Substitutions in a nanobody designed against a DUF4279 domain-containing protein

The starting design was a 115-residue nanobody that sat against strands and neighbouring loops of a DUF4279 domain-containing protein from unclassified Candidatus Rokubacteria. All structures and binding effects described here were predicted, and none was measured. Residues are numbered sequentially along each chain, not by an antibody scheme.

Target sequence: MERYTLDLLIDHPDMSPDTITRRLGLAPQYSWARGEPRRTPAGTRLGGVRRETMWRHVIRKKGRRNFFGGLREFVTRLRRKRDFLAQLTSGGGRVTLIVNLPGDVNMGDVLEPQTLRLLSELGMELGVEVFPKMR

Starting nanobody: QVQLQESGGGLVQAGGSLRLSCAASGSTVYNATSTWYRQAPGKQREWVATMYYNGSTEYASSVEGRFTLSRDNAKNTVYLQMNSLKPEDTAVYYCNLLKFGMEYWGQGTQVTVSS

A model of the two together, with the target as the first chain:
Amino acid sequence: MERYTLDLLIDHPDMSPDTITRRLGLAPQYSWARGEPRRTPAGTRLGGVRRETMWRHVIRKKGRRNFFGGLREFVTRLRRKRDFLAQLTSGGGRVTLIVNLPGDVNMGDVLEPQTLRLLSELGMELGVEVFPKMR
Amino acid sequence: QVQLQESGGGLVQAGGSLRLSCAASGSTVYNATSTWYRQAPGKQREWVATMYYNGSTEYASSVEGRFTLSRDNAKNTVYLQMNSLKPEDTAVYYCNLLKFGMEYWGQGTQVTVSS
């Protein structure tokens, strides 16, 4: 069964993760606020504080062969949030949409000019990560 | 797998300089936020300096003006230039890399500043 993920990653110098969640209407799987104490996932304090806000929403896809088509669908829905995305980037934030692909299968797709224009219009970066699967 | 290797620590007299290196493998330092922390014996790890993905830097007040971050993308390495060292700077220095929401740590390198 072919799988990939689409991750919306936001880094911001000071906007809270709760504001990002509310304004986008998307719940993050991972987040922290600037100034939050650093901790391991188990909760052990590491010393120091987070120096910027991080917010990451993960969309898992199954059975899809057209991962740039899935990306286009998601970016199109984000168009309704254009003003907020502009607020994020003008405030020093960084908005990245990451396609995470398995590295042990043949996966290819075409990124259409319309999708490229949407990403540019919304001030979004595109990341692609390929993860080898050793099993 | 991402791995970080610190180097460049050692013994130096007060007022001296050292350059710490943090070499990354399995990921690039470009488009990542890198941070140096330090830990003196019996103390908690404290923040020293951060270089953000866009190249901007922040420094703890205790090191501002004496320490300088830089990045060499071709060598996939982040540097901490430490000048005008003081005995208070004695610690193990740790490199941290944050990329796409994932954090990675090096093993640390010892810096000892004698008076």

The nanobody's CDR3 lay across the target's strands, and its Glu103 reached the target's Arg38 and Arg50. CDR1 and CDR2 met the target around Arg51, Glu52 and Arg94, while framework residues Tyr37, Trp47 and Trp105 rested on the target's Arg38, Arg51 and Leu46, respectively. Each step altered the nanobody and was compared with the reference, the best design up to that point.

Step 1 combined Asn31Asp, Glu58Ile and Leu98Tyr. Asn31 had made a backbone hydrogen bond to the target's Arg94, Glu58 a salt bridge to its Arg51, and Leu98 a contact with its Trp32. The variant ranked lower and could not be placed reliably. Lost charge pairing or crowding by the tyrosine may have contributed.

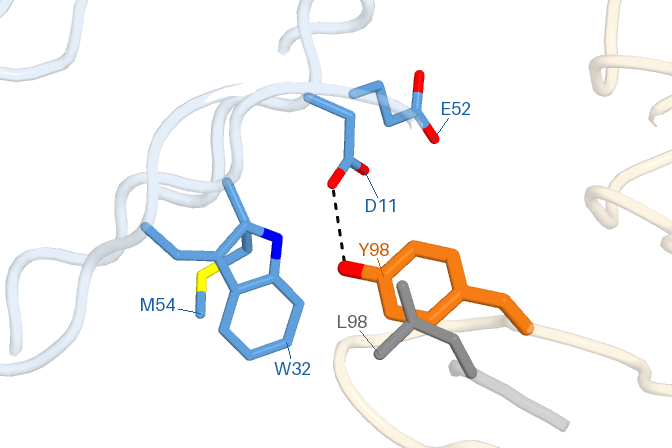
Leu98Tyr near the target's Trp32, Glu52 and Met54, with the old side chain gray, the new one orange and target residues blue. Only one of the repeated predictions is pictured each time, with dashes for its possible hydrogen bonds; the text counts only contacts that most of the models share.

Step 2 paired Phe100Tyr with Gly101Met. Phe100 had packed against the target's Leu9, Ile98 and Glu129, with a backbone hydrogen bond to Arg56, while Gly101 grazed the target's Leu9, Met54 and Arg56. The pair was expected to hurt, and its binding position was uncertain. A hydroxyl may sit badly on this partly hydrophobic patch, although neither change was isolated.

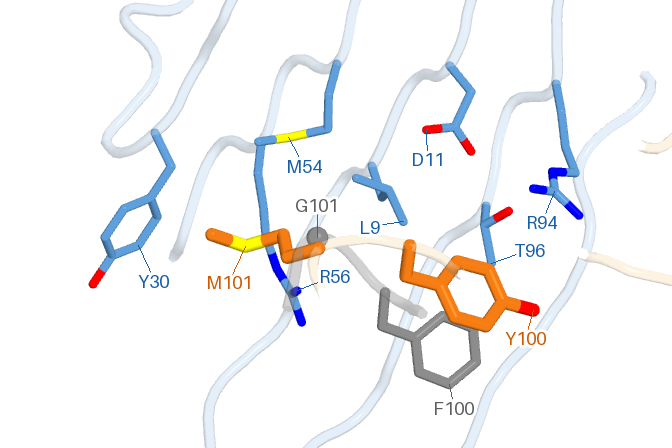
Phe100Tyr and Gly101Met among the target's Leu9, Tyr30, Met54 and Arg56.

In step 3, Asn31Ile altered the residue beside the target's Arg94, and Glu103Val replaced the acid paired with the target's Arg38 and Arg50. A weaker binder was expected, with no dependable pose. Valine cannot form those salt bridges, a plausible cause.

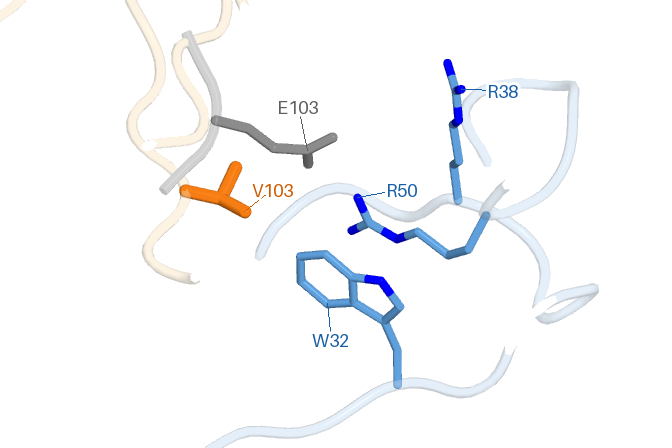
Glu103Val beside the target's Trp32, Arg38 and Arg50.

Step 4 tested Tyr53His, where the tyrosine had leaned on the target's Arg94. The ranking was essentially unchanged. Histidine kept that contact, suggesting that a smaller ring could serve equally well.

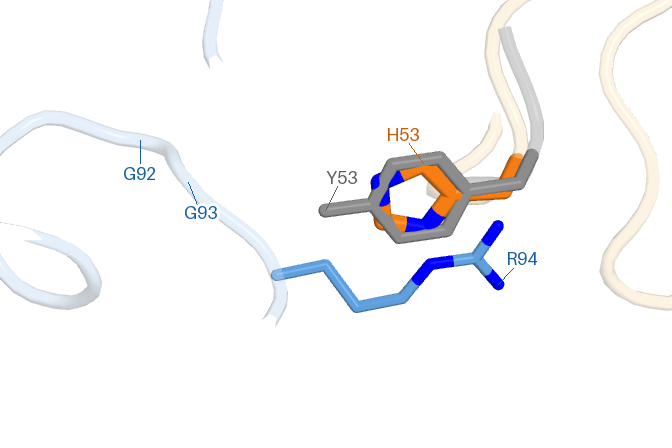
Tyr53His beside the target's Gly92, Gly93 and Arg94.

Step 5 introduced Asn31Glu, Thr50Gly and Glu103Tyr. Asn31 had bonded to the target's Arg94 and Glu103 to its Arg38 and Arg50, while Thr50 had no persistent partner. This design ranked lower and gave no trustworthy arrangement. Removing the acid was again a possible cause, as was loosening the nanobody with glycine.

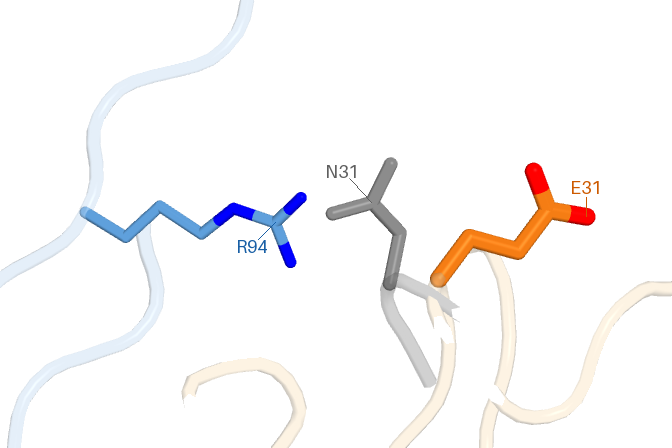
Asn31Glu near the target's Arg94, with the variant overlaid on the earlier pose.

Step 6 made Tyr53Trp, returning to the ring against the target's Arg94. The substitution was expected to help, and the variant became the reference. Tryptophan retained Arg94, added packing on the target's Asp11 and Gly93, and hydrogen-bonded to its Glu52. Its broader ring, which carries a hydrogen-bond donor, probably reached surface that tyrosine and histidine could not.

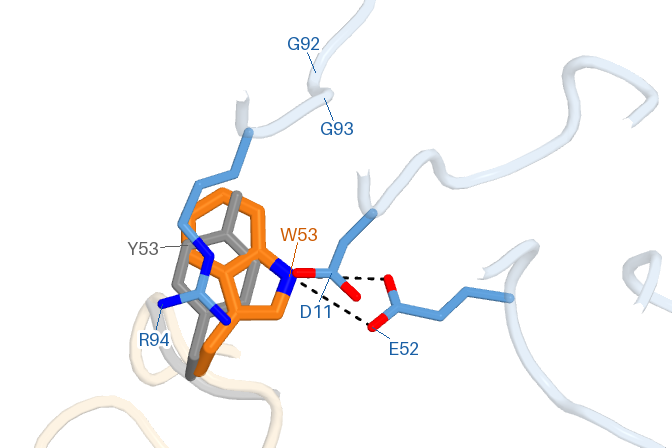
Tyr53Trp among the target's Asp11, Glu52, Gly93 and Arg94.

Step 7 joined Phe100His to Glu103Trp. Phe100 had rested on the target's Ile98 and Glu129, and Glu103 had touched its Trp32 while bridging Arg38 and Arg50. The design ranked far lower, with its placement unresolved. A more polar ring and the loss of the acid may both have been costly.

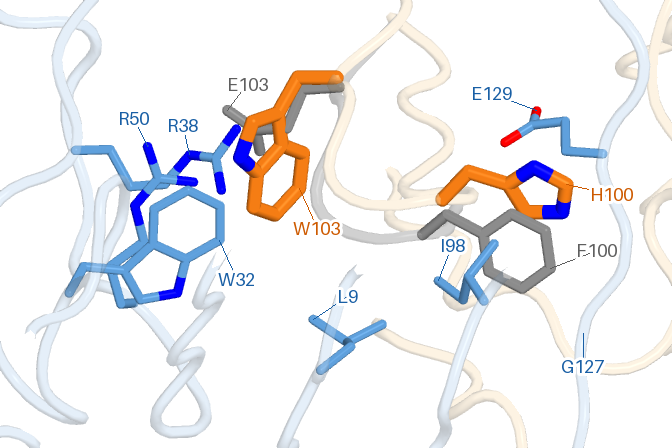
Phe100His and Glu103Trp overlaid on the earlier pose, near the target's Arg38, Arg50, Ile98 and Glu129.

In step 8, Thr50Val replaced a residue that only brushed the target's Arg51. The variant ranked about level with the reference. The similarly sized valine made no lasting contact, so the threonine hydroxyl apparently contributed little.

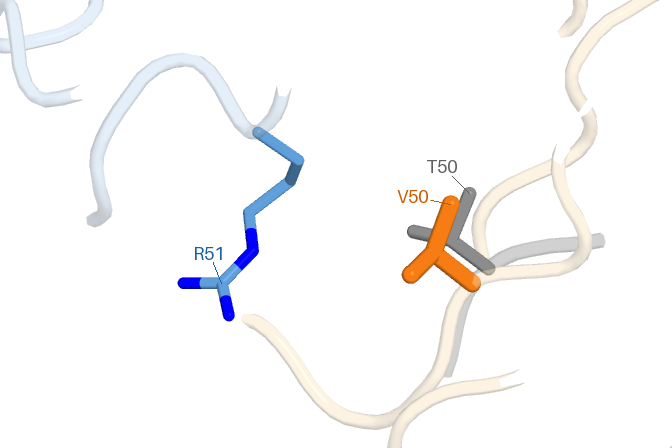
Thr50Val near the target's Arg51.

Step 9 combined Thr50Asp, at the edge of the target's Arg51, with Phe100Pro, where the ring had covered the target's Ile98 and Glu129. A much weaker binder was expected, and no pose was credible. Proline removes the aromatic ring and constrains the backbone, which may have disturbed CDR3, though the aspartate could share responsibility.

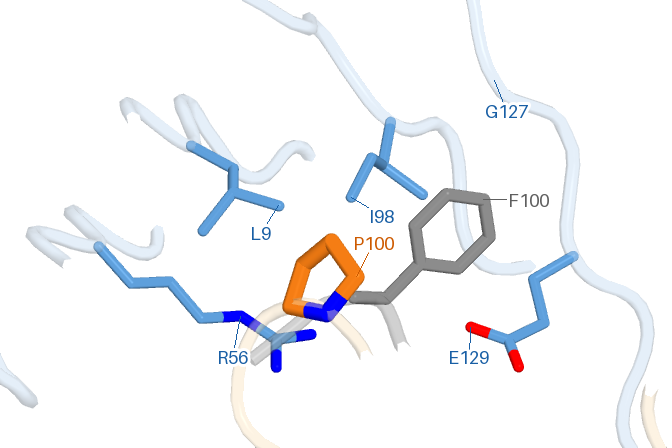
Phe100Pro overlaid on the earlier pose, near the target's Leu9, Arg56, Ile98 and Glu129.

Step 10 made Tyr52Phe and Ser56Lys. Tyr52 had lain against the target's Arg51 and Glu52, whereas Ser56 had no regular contact. The pair ranked far higher and was carried into the reference. Phenylalanine kept the same partners and lysine found none, so the contacts did not explain the gain, and neither substitution could be credited alone.

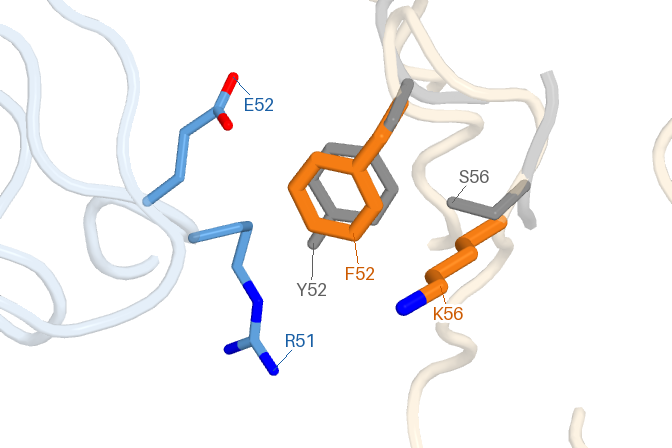
Tyr52Phe and Ser56Lys with the target's Arg51 and Glu52.

Step 11 tried Asn31Thr, at the backbone hydrogen bond to the target's Arg94, with Tyr104Lys, where tyrosine had no steady partner. Little change in binding was expected. Threonine preserved the bond, presumably because it needs no particular side chain, and lysine remained unengaged.

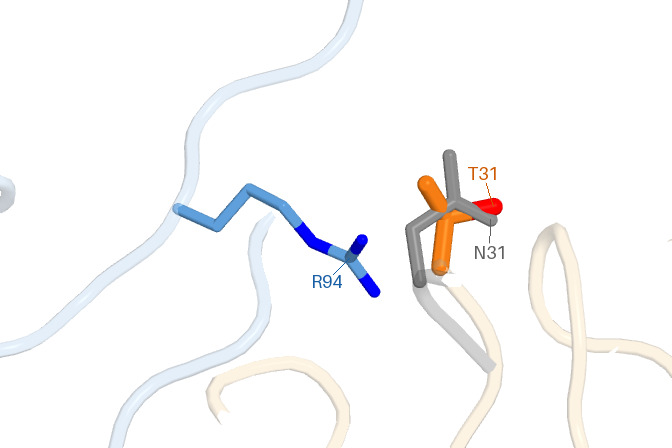
Asn31Thr beside the target's Arg94.

Step 12 brought together Thr50Tyr, Gly101Asp and Tyr104Thr. Thr50 had skimmed the target's Arg51 and Gly101 its Leu9 and Arg56, while Tyr104 had been uninvolved. The combination was expected to hurt greatly. Tyr50 packed on the target's Arg51 and hydrogen-bonded to its Glu52, and Thr104 stayed clear. Asp101 formed a salt bridge with the target's Arg56 but came close to its Asp7 and Glu129. Meanwhile, the nanobody's Phe100 lost its backbone bond to Arg56, and Glu103 its bridge to Arg50. Repulsion between acids may have shifted CDR3, outweighing the new contacts.

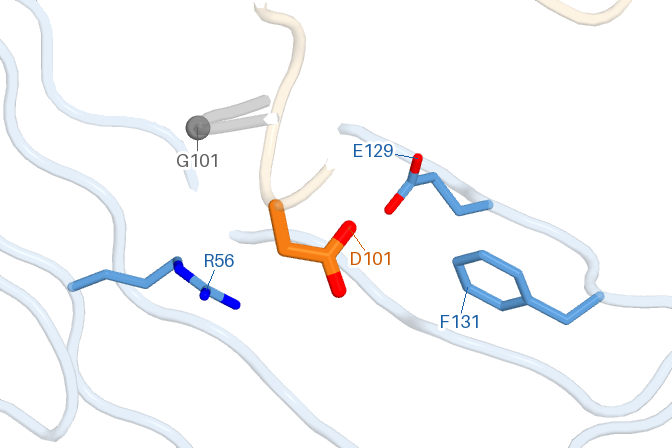
Gly101Asp near the target's Arg56, Glu129 and Phe131.

Step 13 combined Thr50Val, Phe52His and Tyr104Lys. Phe52 had packed on the target's Arg51 and Glu52, Thr50 had just reached Arg51, and Tyr104 had no stable contact. The ranking hardly moved. His52 kept only Arg51, Val50 still brushed it, and Lys104 stayed free, while the nanobody's Phe100 gained the target's Gly127. These small changes may have offset one another.

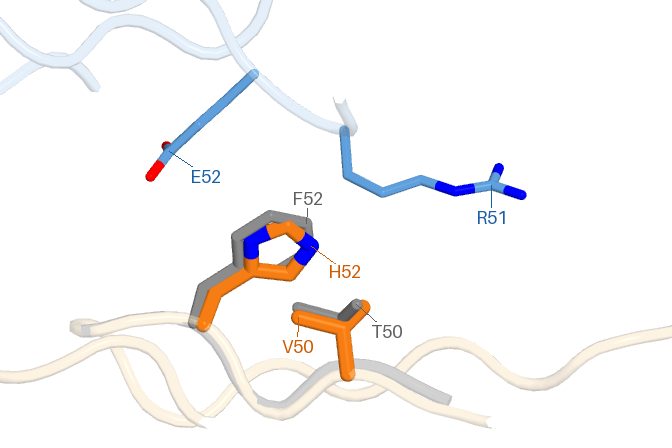
Phe52His and Thr50Val beside the target's Arg51 and Glu52.

Step 14 introduced Thr33Phe, Gly101Met and Glu103Asp. Thr33 had hydrogen-bonded to the target's Glu52, Gly101 had scarcely met its Leu9 and Arg56, and Glu103 had bridged its Arg38 and Arg50. The variant was expected to be a stronger binder and became the reference. Phe33 packed on the target's Asp11, Glu52 and Met54, Met101 spread over its Leu9, Tyr30, Trp32, Met54 and Arg56, and Asp103 preserved the salt bridges. Elsewhere, the nanobody's Arg45 gained a backbone hydrogen bond with the target's Gly47, Thr50 settled on Arg51, Phe52 exchanged Glu52 for Pro13, and Trp53 let go of Glu52 and Gly93. Filling space over the strands with nonpolar side chains probably helped, although no substitution was isolated. The presence of Met101 here also suggested that Phe100Tyr had been the liability in step 2.

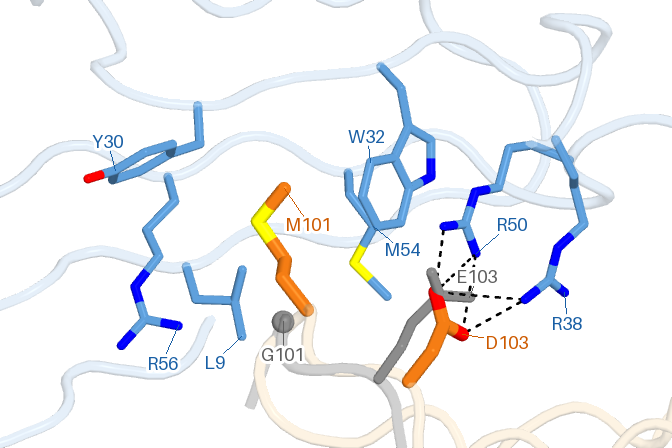
Gly101Met and Glu103Asp with the target's Leu9, Tyr30, Trp32, Arg38, Arg50, Met54 and Arg56.

Step 15 made Thr35Ile, Thr50Leu and Asp103Ala. Thr35 had lightly touched the target's Arg38, Thr50 had rested on its Arg51, and Asp103 had paired with its Arg38 and Arg50. The result ranked far lower and lacked a reliable pose. Losing the acid was a likely cause, perhaps compounded by bulkier replacements for the threonines.

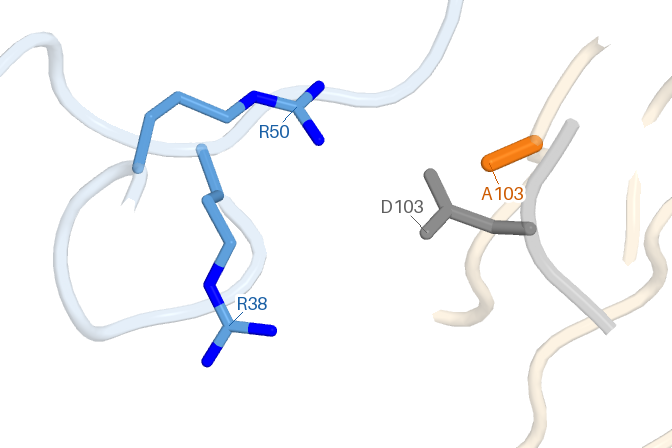
Asp103Ala facing the target's Arg38 and Arg50.

Step 16 tested Thr35Val alone, at the glancing contact with the target's Arg38. It was expected to hurt. Valine made no consistent contact, and the backbone bond between the nanobody's Arg45 and the target's Gly47 disappeared. Since the side chains are alike in size, the hydroxyl may have helped to maintain the local geometry.

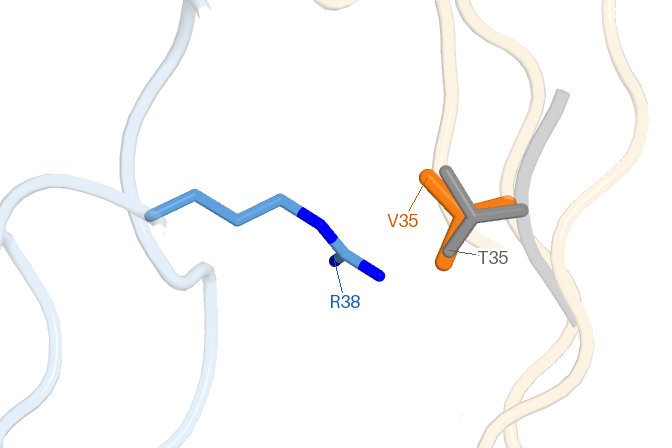
Thr35Val near the target's Arg38.

Step 17 combined Asn31Trp, Phe100Glu and Asp103Tyr. Asn31 had bonded to the target's Arg94, Phe100 had bonded to its Arg56 and covered Ile98 and Glu129, and Asp103 had bridged its Arg38 and Arg50. A far weaker binder was expected, and its position could not be established. Placing an acid near the target's Glu129 while removing one from the arginines probably mismatched both sites.

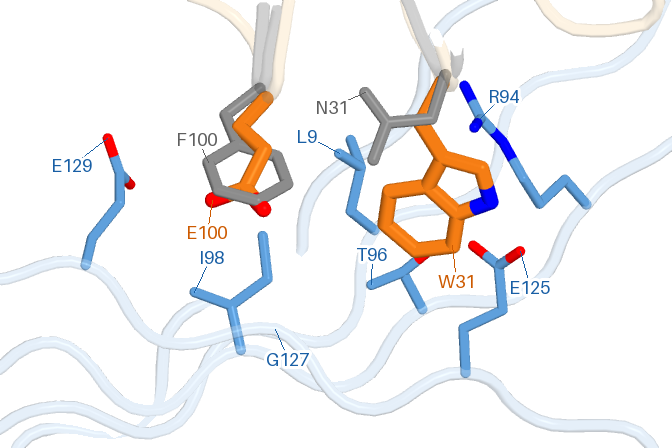
Phe100Glu and Asn31Trp overlaid on the earlier pose, near the target's Leu9, Arg94, Ile98 and Glu129.

The best design overall came from step 14 and carried Thr33Phe, Tyr52Phe, Tyr53Trp, Ser56Lys, Gly101Met and Glu103Asp. It ranked far higher than the start, and its interface was predicted with confidence.

Final nanobody: QVQLQESGGGLVQAGGSLRLSCAASGSTVYNAFSTWYRQAPGKQREWVATMFWNGKTEYASSVEGRFTLSRDNAKNTVYLQMNSLKPEDTAVYYCNLLKFMMDYWGQGTQVTVSS

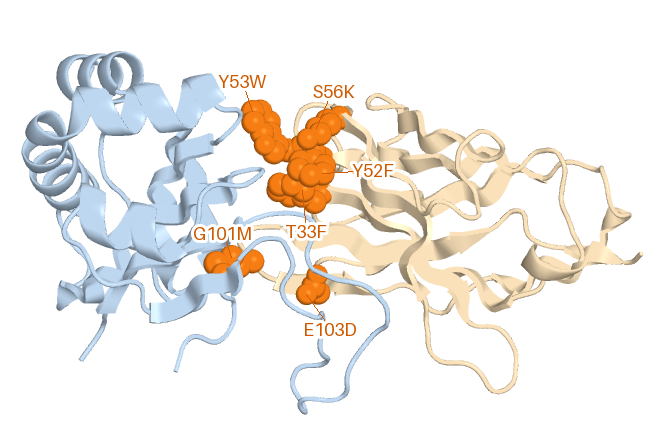
The final complex, with the target pale blue, the nanobody pale orange and side chains differing from the start as orange spheres.

Against this target, the predictions favored nonpolar cover for the strands and acids for the loop arginines. The nanobody's Phe33, Leu98, Phe100 and Met101 covered the surface around the target's Leu9, Trp32, Met54 and Ile98. An acid at nanobody position 103 paired with the target's Arg38 and Arg50, and Glu58 with its Arg34 and Arg51. In CDR2, the predictions favored tryptophan at 53, against the target's Arg94 and Asp11, and Phe52 together with Lys56, although histidine at 52 appeared tolerable. Nanobody positions 31 and 104 accepted some change, as did 50 when the side chain stayed small, whereas threonine was preferred to valine at 35. The changes to avoid were removing the acid at 103, replacing Phe100 and placing an acid at 101 near the target's Asp7 and Glu129, though each was seen only alongside other substitutions.